Researcher: A phenylalanine on one helix of our target, a zeta toxin family protein or perhaps one domain of it, offers an aromatic face to a 66-residue minibinder.

The target is: SSEIIGKLNPSQQMTKIFHDELVSILGGKVKEIKLDKKPTVIMMCGLQGSGKTTTAAKLAFYLRKKKMAASPLLVAADIYRPAAIDQLVSLAKNVQMDYFQMGVNTPAEDIVKAALEQARDNKNDLIIIDTAGRLSIDEKLMQELWNIKQIASPEEILFVADALSGQDIINVASAFHDKLKLSGSIITKLDSDARGGAALSIRFILNLPIKFIGTGEKISNI

The starting binder is: MSDDDFIYISESLDPLLEWMQNPPKDITKEEIRELIQAAKEQIPKADENGAKLARLFIRFAERRLQ

How do they fit together?

Modeller: The structures and outcomes here all come from computation, with no experiment to confirm them. That residue is target Phe204, which meets the binder's first helix. The binder's short strand pairs with the target backbone at Lys211 and Ile213, and its other helices reach target Phe18, Leu26 and Leu190.

Researcher: Each step mutates the current lead, initially the starting binder. Is Glu18Arg harmful or helpful?

Modeller: Helpful, the prediction suggests, so it carries forward. Position 18, in the first helix, rests against target Phe204 before and after, and binder Asp14 now touches that ring too. Arginine's flat, positive tip may suit an aromatic face better than a carboxylate does.

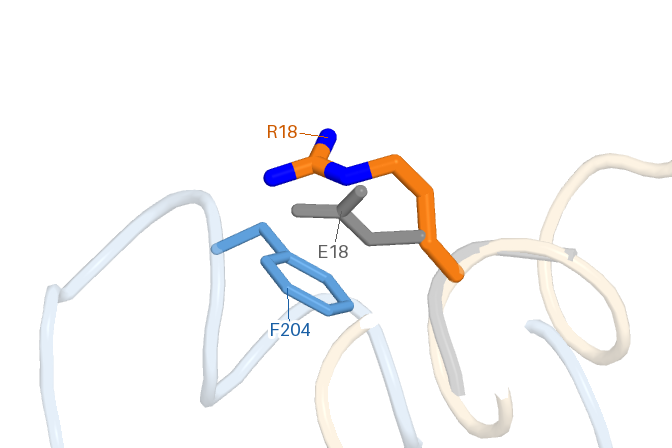
Glu18Arg beside target Phe204, with the old side chain gray, the new one orange and target residues blue. The close-ups each come from a single predicted structure, whose polar contacts are dashed; the text counts only contacts that most of the models share.

Researcher: Is Glu11Leu likely to hurt the interaction?

Modeller: Yes, it is predicted to hurt badly, and the variant cannot be placed on the target with any certainty. Glu11, in the first helix, only grazes target Arg203, which hardly explains so large a loss.

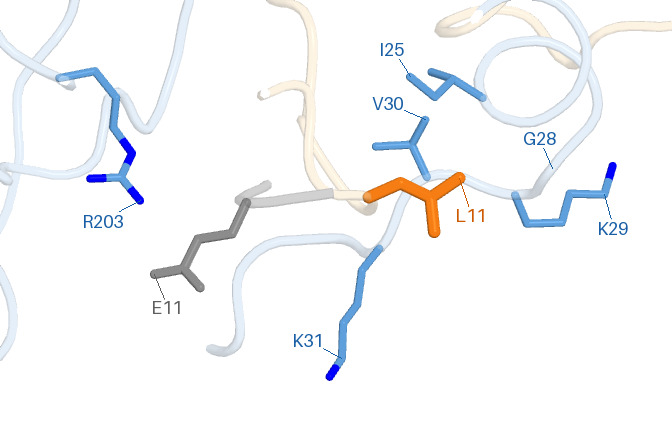
Glu11Leu laid onto the earlier pose, with target Val30, Lys31 and Arg203.

Researcher: Does Gly50Leu improve or worsen binding?

Modeller: It improves predicted binding and joins the current lead. Gly50, in the third helix, just brushes target Leu26, whereas leucine lies against target Phe18 and Glu21. It plausibly fills space that glycine leaves empty, and leucine also favors a helix. Farther away, binder Asp4 gains a hydrogen bond to the backbone of target Ile219.

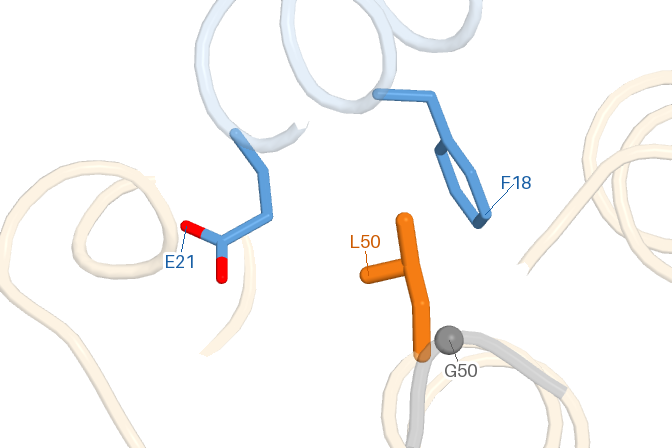
Gly50Leu with target Phe18 and Glu21, the old binder laid onto the new pose.

Researcher: Is Glu31Gln+Gln42Met+Leu53Ala worth synthesizing for tighter binding?

Modeller: No, it is expected to bind far worse. In the second helix, position 31 shifts from target Pro10 to Thr15, and position 42 from target Phe18 to Val23 and Leu26. Position 53, in the third helix, makes no lasting contact either way. Binder Asp4 also loses its hold on the target's Lys218 to Ser220 loop. With three mutations together, none can be singled out.

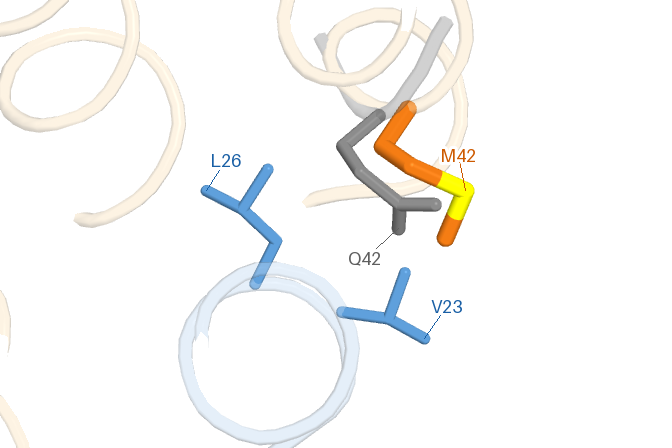
Gln42Met with target Val23 and Leu26, the old binder laid onto the new pose.

Researcher: True or false: Glu11Phe and the current lead should bind about equally?

Modeller: False; the variant is predicted to bind worse. In the current lead, Glu11 forms a salt bridge with target Arg203. Phenylalanine leans on that arginine but cannot pair with its charge, and binder Asp4 loses its loop contacts. Since leucine also fares poorly, this position seems to prefer a polar side chain.

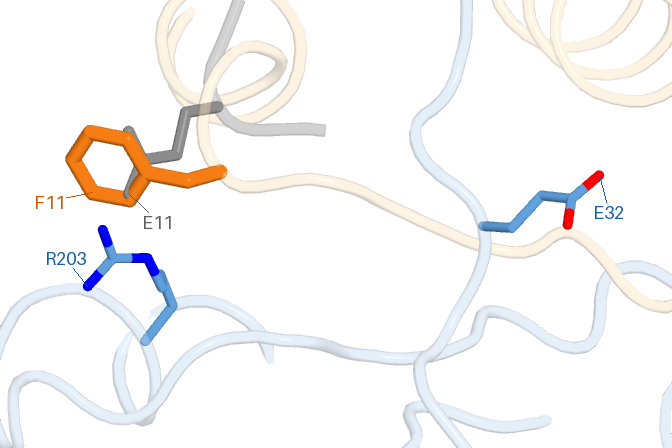
Glu11Phe with target Glu32 and Arg203.

Researcher: Would Asp3Ser help or harm?

Modeller: Harm, apparently, with a large predicted loss. Asp3, in the binder's opening loop, makes a salt bridge with target Lys65. Serine keeps a hydrogen bond to that lysine and touches target Tyr62, but it has no charge. Neighboring binder Asp4 lets go of the target loop too, so the charge pair may help anchor this whole end.

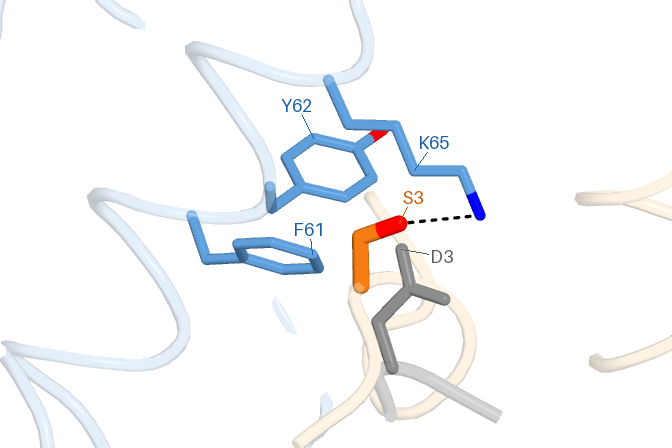
Asp3Ser with target Phe61, Tyr62 and Lys65.

Researcher: Could you tell me whether Phe60Leu is likely to weaken the interaction?

Modeller: Yes, the prediction is much weaker. Phe60, in the third helix, covers target Leu190, Asp191, Ser192 and Gly197. Leucine only skims the first two. It is still hydrophobic, so the likely problem is that it lacks the reach and broad face of the ring.

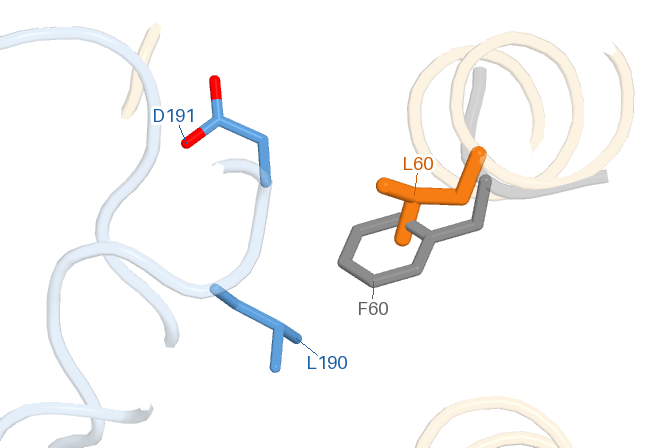
Phe60Leu with target Leu190 and Asp191, the old binder laid onto the new pose.

Researcher: Is binding better or worse with Gln21His?

Modeller: Neither; it looks neutral in the prediction, and Gln21 stays. This first-helix glutamine touches target Leu200 and hydrogen-bonds to Ser201. Histidine bonds to the backbone of target Gly197 instead, while touching Leu200, Ser201 and Phe204. One polar contact seems to substitute for another. Binder Glu11 loses its salt bridge here with no net cost, so that bridge alone may not explain its importance.

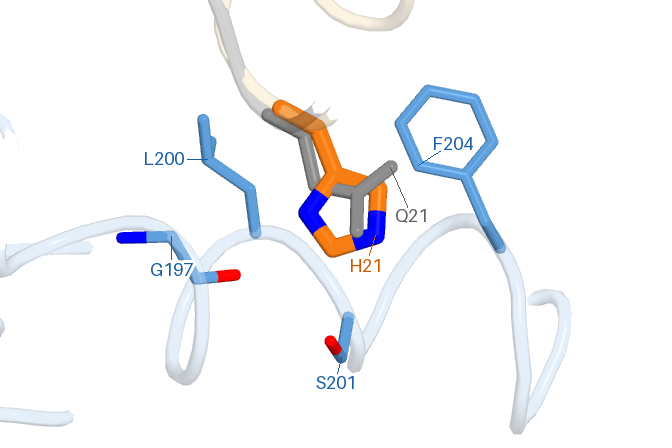
Gln21His with target Gly197, Leu200, Ser201 and Phe204.

Researcher: If I want tighter binding, should I make Ile7Leu+Leu16Met+Lys52Ser?

Modeller: No, its predicted binding is worse. Strand position 7 keeps its backbone bond to target Ile213 but loses touch with Ile219. So does third-helix position 52, once shortened to serine. Position 16, in the first helix, moves from target Met14 and Ile17 to Leu22. Uncovering Ile219 is a plausible cost, though the mutations are not separated.

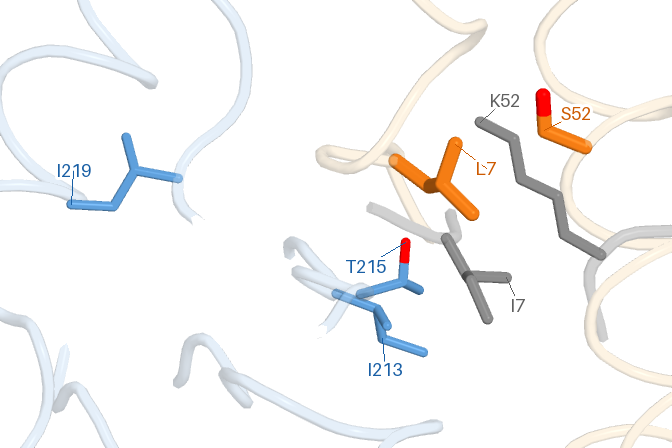
Ile7Leu and Lys52Ser with target Ile213, Thr215 and Ile219.

Researcher: Claim: Asp47Trp should bind about as well as the current lead. True or false?

Modeller: False; it is computed to bind far worse. Asp47, in the loop before the third helix, has only a glancing contact with target Ile25. Tryptophan reaches target Lys29, while distant binder Asp4 loses its loop contacts. The local contacts do not explain the drop, though aspartate in such a place often stabilizes the start of a helix.

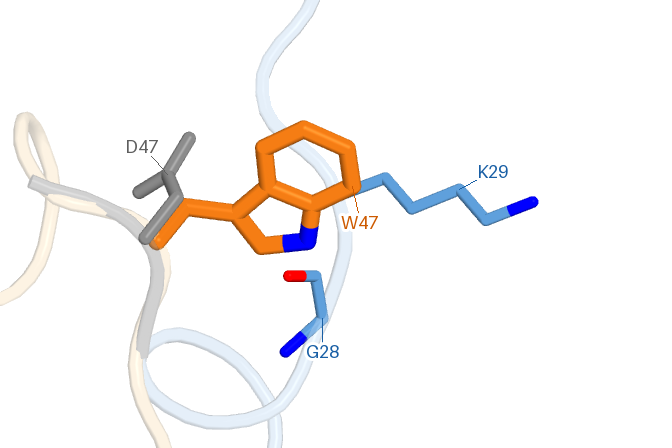
Asp47Trp with target Gly28 and Lys29, the old binder laid onto the new pose.

Researcher: Is Leu16Met+Leu17Phe+Ala39Leu helpful or harmful?

Modeller: Very harmful, by the prediction. Position 16 again trades target Met14 and Ile17 for Leu22. Beside it, Phe17 keeps target Phe204 and adds Leu200 and Ile210. Second-helix position 39 leaves target Met14 and scarcely reaches Leu26, and binder Asp4 comes away from the loop. The added bulk may disturb how the helices sit, but no single mutation can take the blame.

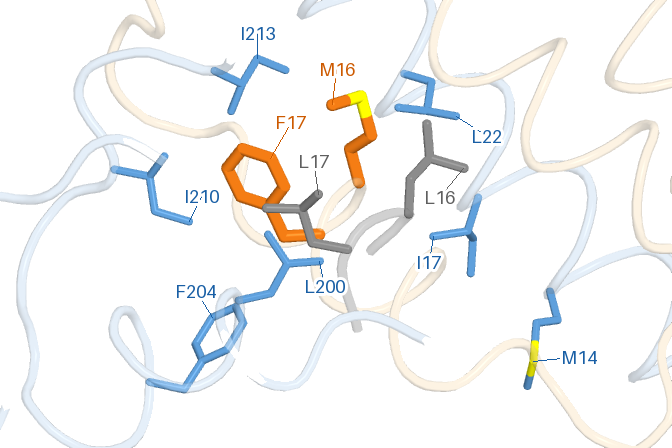
Leu17Phe and Leu16Met with target Met14, Ile17, Leu22, Leu200, Phe204 and Ile210.

Researcher: Should I expect Leu35Ile to hurt the interaction?

Modeller: Yes, it is predicted to hurt. Leu35, in the second helix, touches target Pro10, and isoleucine touches both Pro10 and Met14, while binder Gln21 eases away from target Ser201. These contacts offer no clear reason. Isoleucine branches close to the backbone and may fit this helix less comfortably.

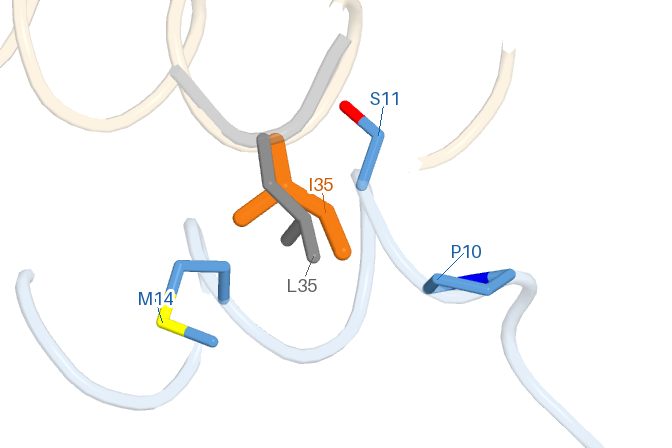
Leu35Ile with target Pro10, Ser11 and Met14.

Researcher: Can you tell me whether Leu50Lys improves or worsens binding?

Modeller: It worsens the modelled binding. Leucine's contacts with target Phe18 and Glu21 give way to lysine lying along Ile25, Leu26 and Val30, with hydrogen bonds to the backbone of Ile25 and Gly28. Those bonds may not repay bringing a charge onto a largely nonpolar patch. Leucine outperforms both glycine and lysine, suggesting a need for hydrophobic bulk.

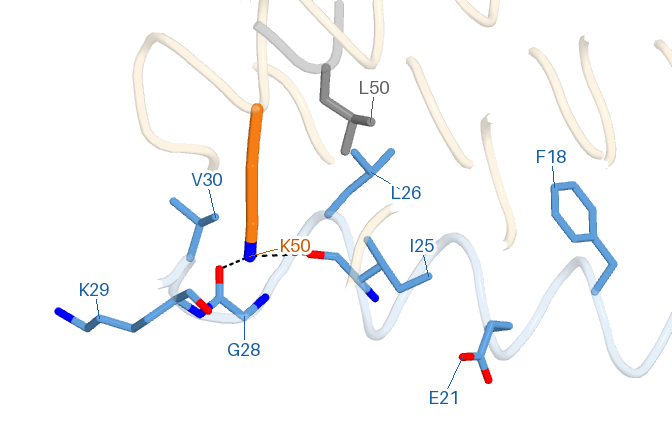
Leu50Lys with target Phe18, Glu21, Ile25, Leu26, Gly28 and Val30.

Researcher: Would Ser10Pro+Gln42Met+Leu53Ala be worth making for tighter binding?

Modeller: Yes, it is predicted to bind better and becomes the current lead. Binder position 10, in the loop after the strand, swaps a hydrogen bond to target Glu21 for proline's contact with Val30. Position 42 leaves target Phe18 for Val23 and Leu26, a nonpolar setting that suits methionine. Position 53 still has no regular partner. Elsewhere, binder Tyr8 bonds to the backbone of target Ile33, and binder Arg63 pairs with target Asp193.

Gln42Met+Leu53Ala does badly alongside Glu31Gln, so context matters. Proline may stiffen the loop usefully, but it is never tested alone.

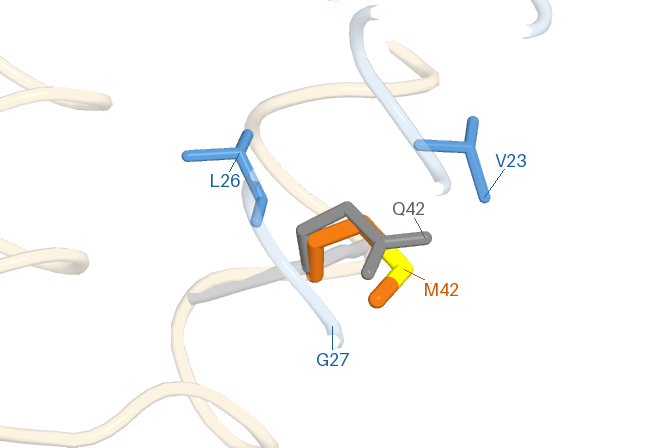
Gln42Met with target Val23, Leu26 and Gly27, the old binder laid onto the new pose.

Researcher: True or false: Pro10Ile+Gln21Gly+Arg59Lys should match the current lead?

Modeller: False; predicted binding is far worse. Isoleucine keeps the contact with target Val30, but glycine gives up the hydrogen bond to target Ser201 and most contact with Leu200. In the third helix, Arg59 pairs with target Glu217 and lies against Ile219 and Ile222; lysine maintains none of this despite its matching charge. Binder Asp4 detaches as well. Any of these losses could contribute.

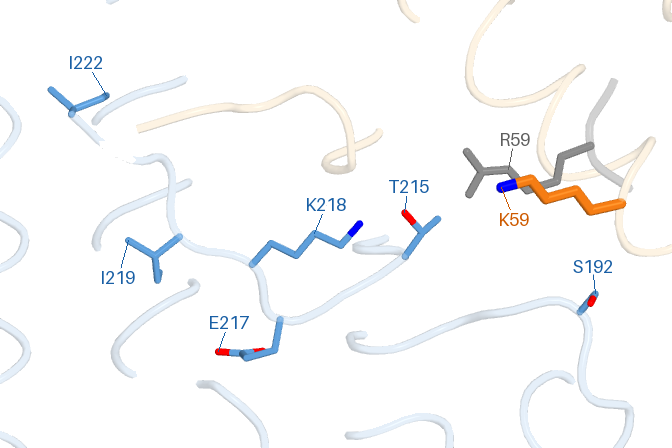
Arg59Lys with target Glu217, Ile219 and Ile222.

Researcher: Is Ile9Met+Leu16Ile+Glu31Gln harmful or helpful?

Modeller: Neither, as predicted, so the current lead stands. Met9, just past the strand, keeps the backbone bond to target Lys211 and the contacts with Phe212 and Ile213. Position 16 still meets target Leu22 and Ile25, and position 31 still meets Thr15. Binder Arg63 loses its salt bridge, but these conservative swaps otherwise preserve much the same fit.

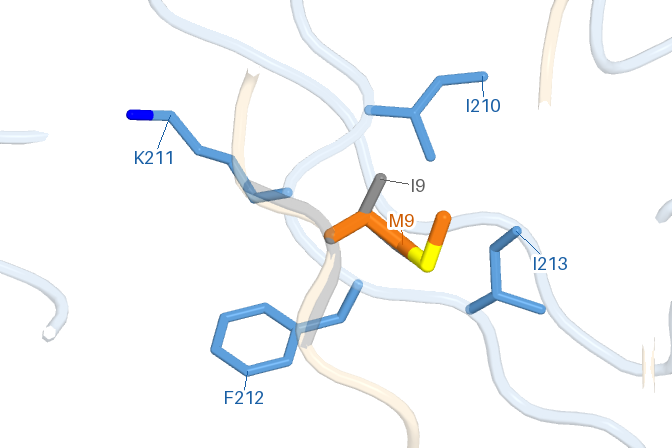
Ile9Met with target Ile210, Lys211, Phe212 and Ile213.

Researcher: Which design comes out best overall?

Modeller: The one carrying Ser10Pro+Glu18Arg+Gln42Met+Gly50Leu+Leu53Ala. It has a confidently modelled interface and is predicted to bind far better than the start.

Its sequence is: MSDDDFIYIPESLDPLLRWMQNPPKDITKEEIRELIQAAKEMIPKADENLAKAARLFIRFAERRLQ

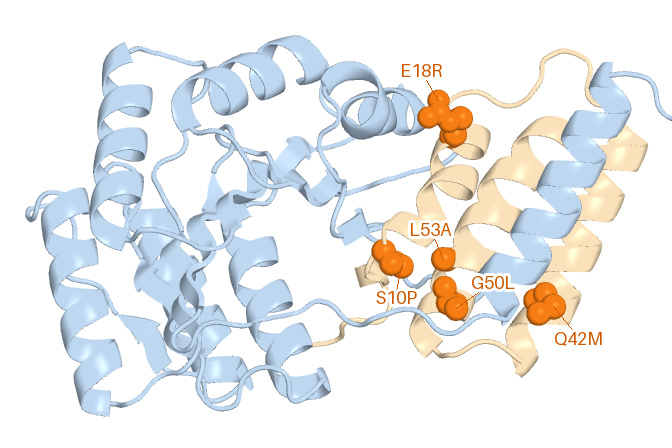
The whole final complex, with the target pale blue, the binder pale orange and side chains that differ from the start as orange spheres.

Researcher: What does this target want from a binder?

Modeller: The predictions favor a strand paired with the target backbone at Lys211 and Ile213, preceded by acidic residues: binder Asp3 for target Lys65, Asp5 for Lys58, and Asp4 for the backbone of Ile219 and Ser220. Many weaker variants lose that Asp4 contact.

On the binder's helices, they favor arginine at 18 against target Phe204, an aromatic ring at 60 over target Leu190 to Ser192, and a hydrogen-bonding side chain at 21 near target Ser201. Leucine at 50, which ends up against target Leu26 and Val30, supplies hydrophobic cover. Met42 beside target Val23, Pro10 beside target Val30 and Arg59 opposite target Glu217 also fit, though their support comes only from combined mutations.

They disfavor leucine or phenylalanine at binder position 11, serine at 3, isoleucine at 35, tryptophan at 47, lysine at 50 and leucine at 60. Several of those add contacts and still lower predicted binding, so a side chain has to suit the whole pose as well as its nearest neighbors.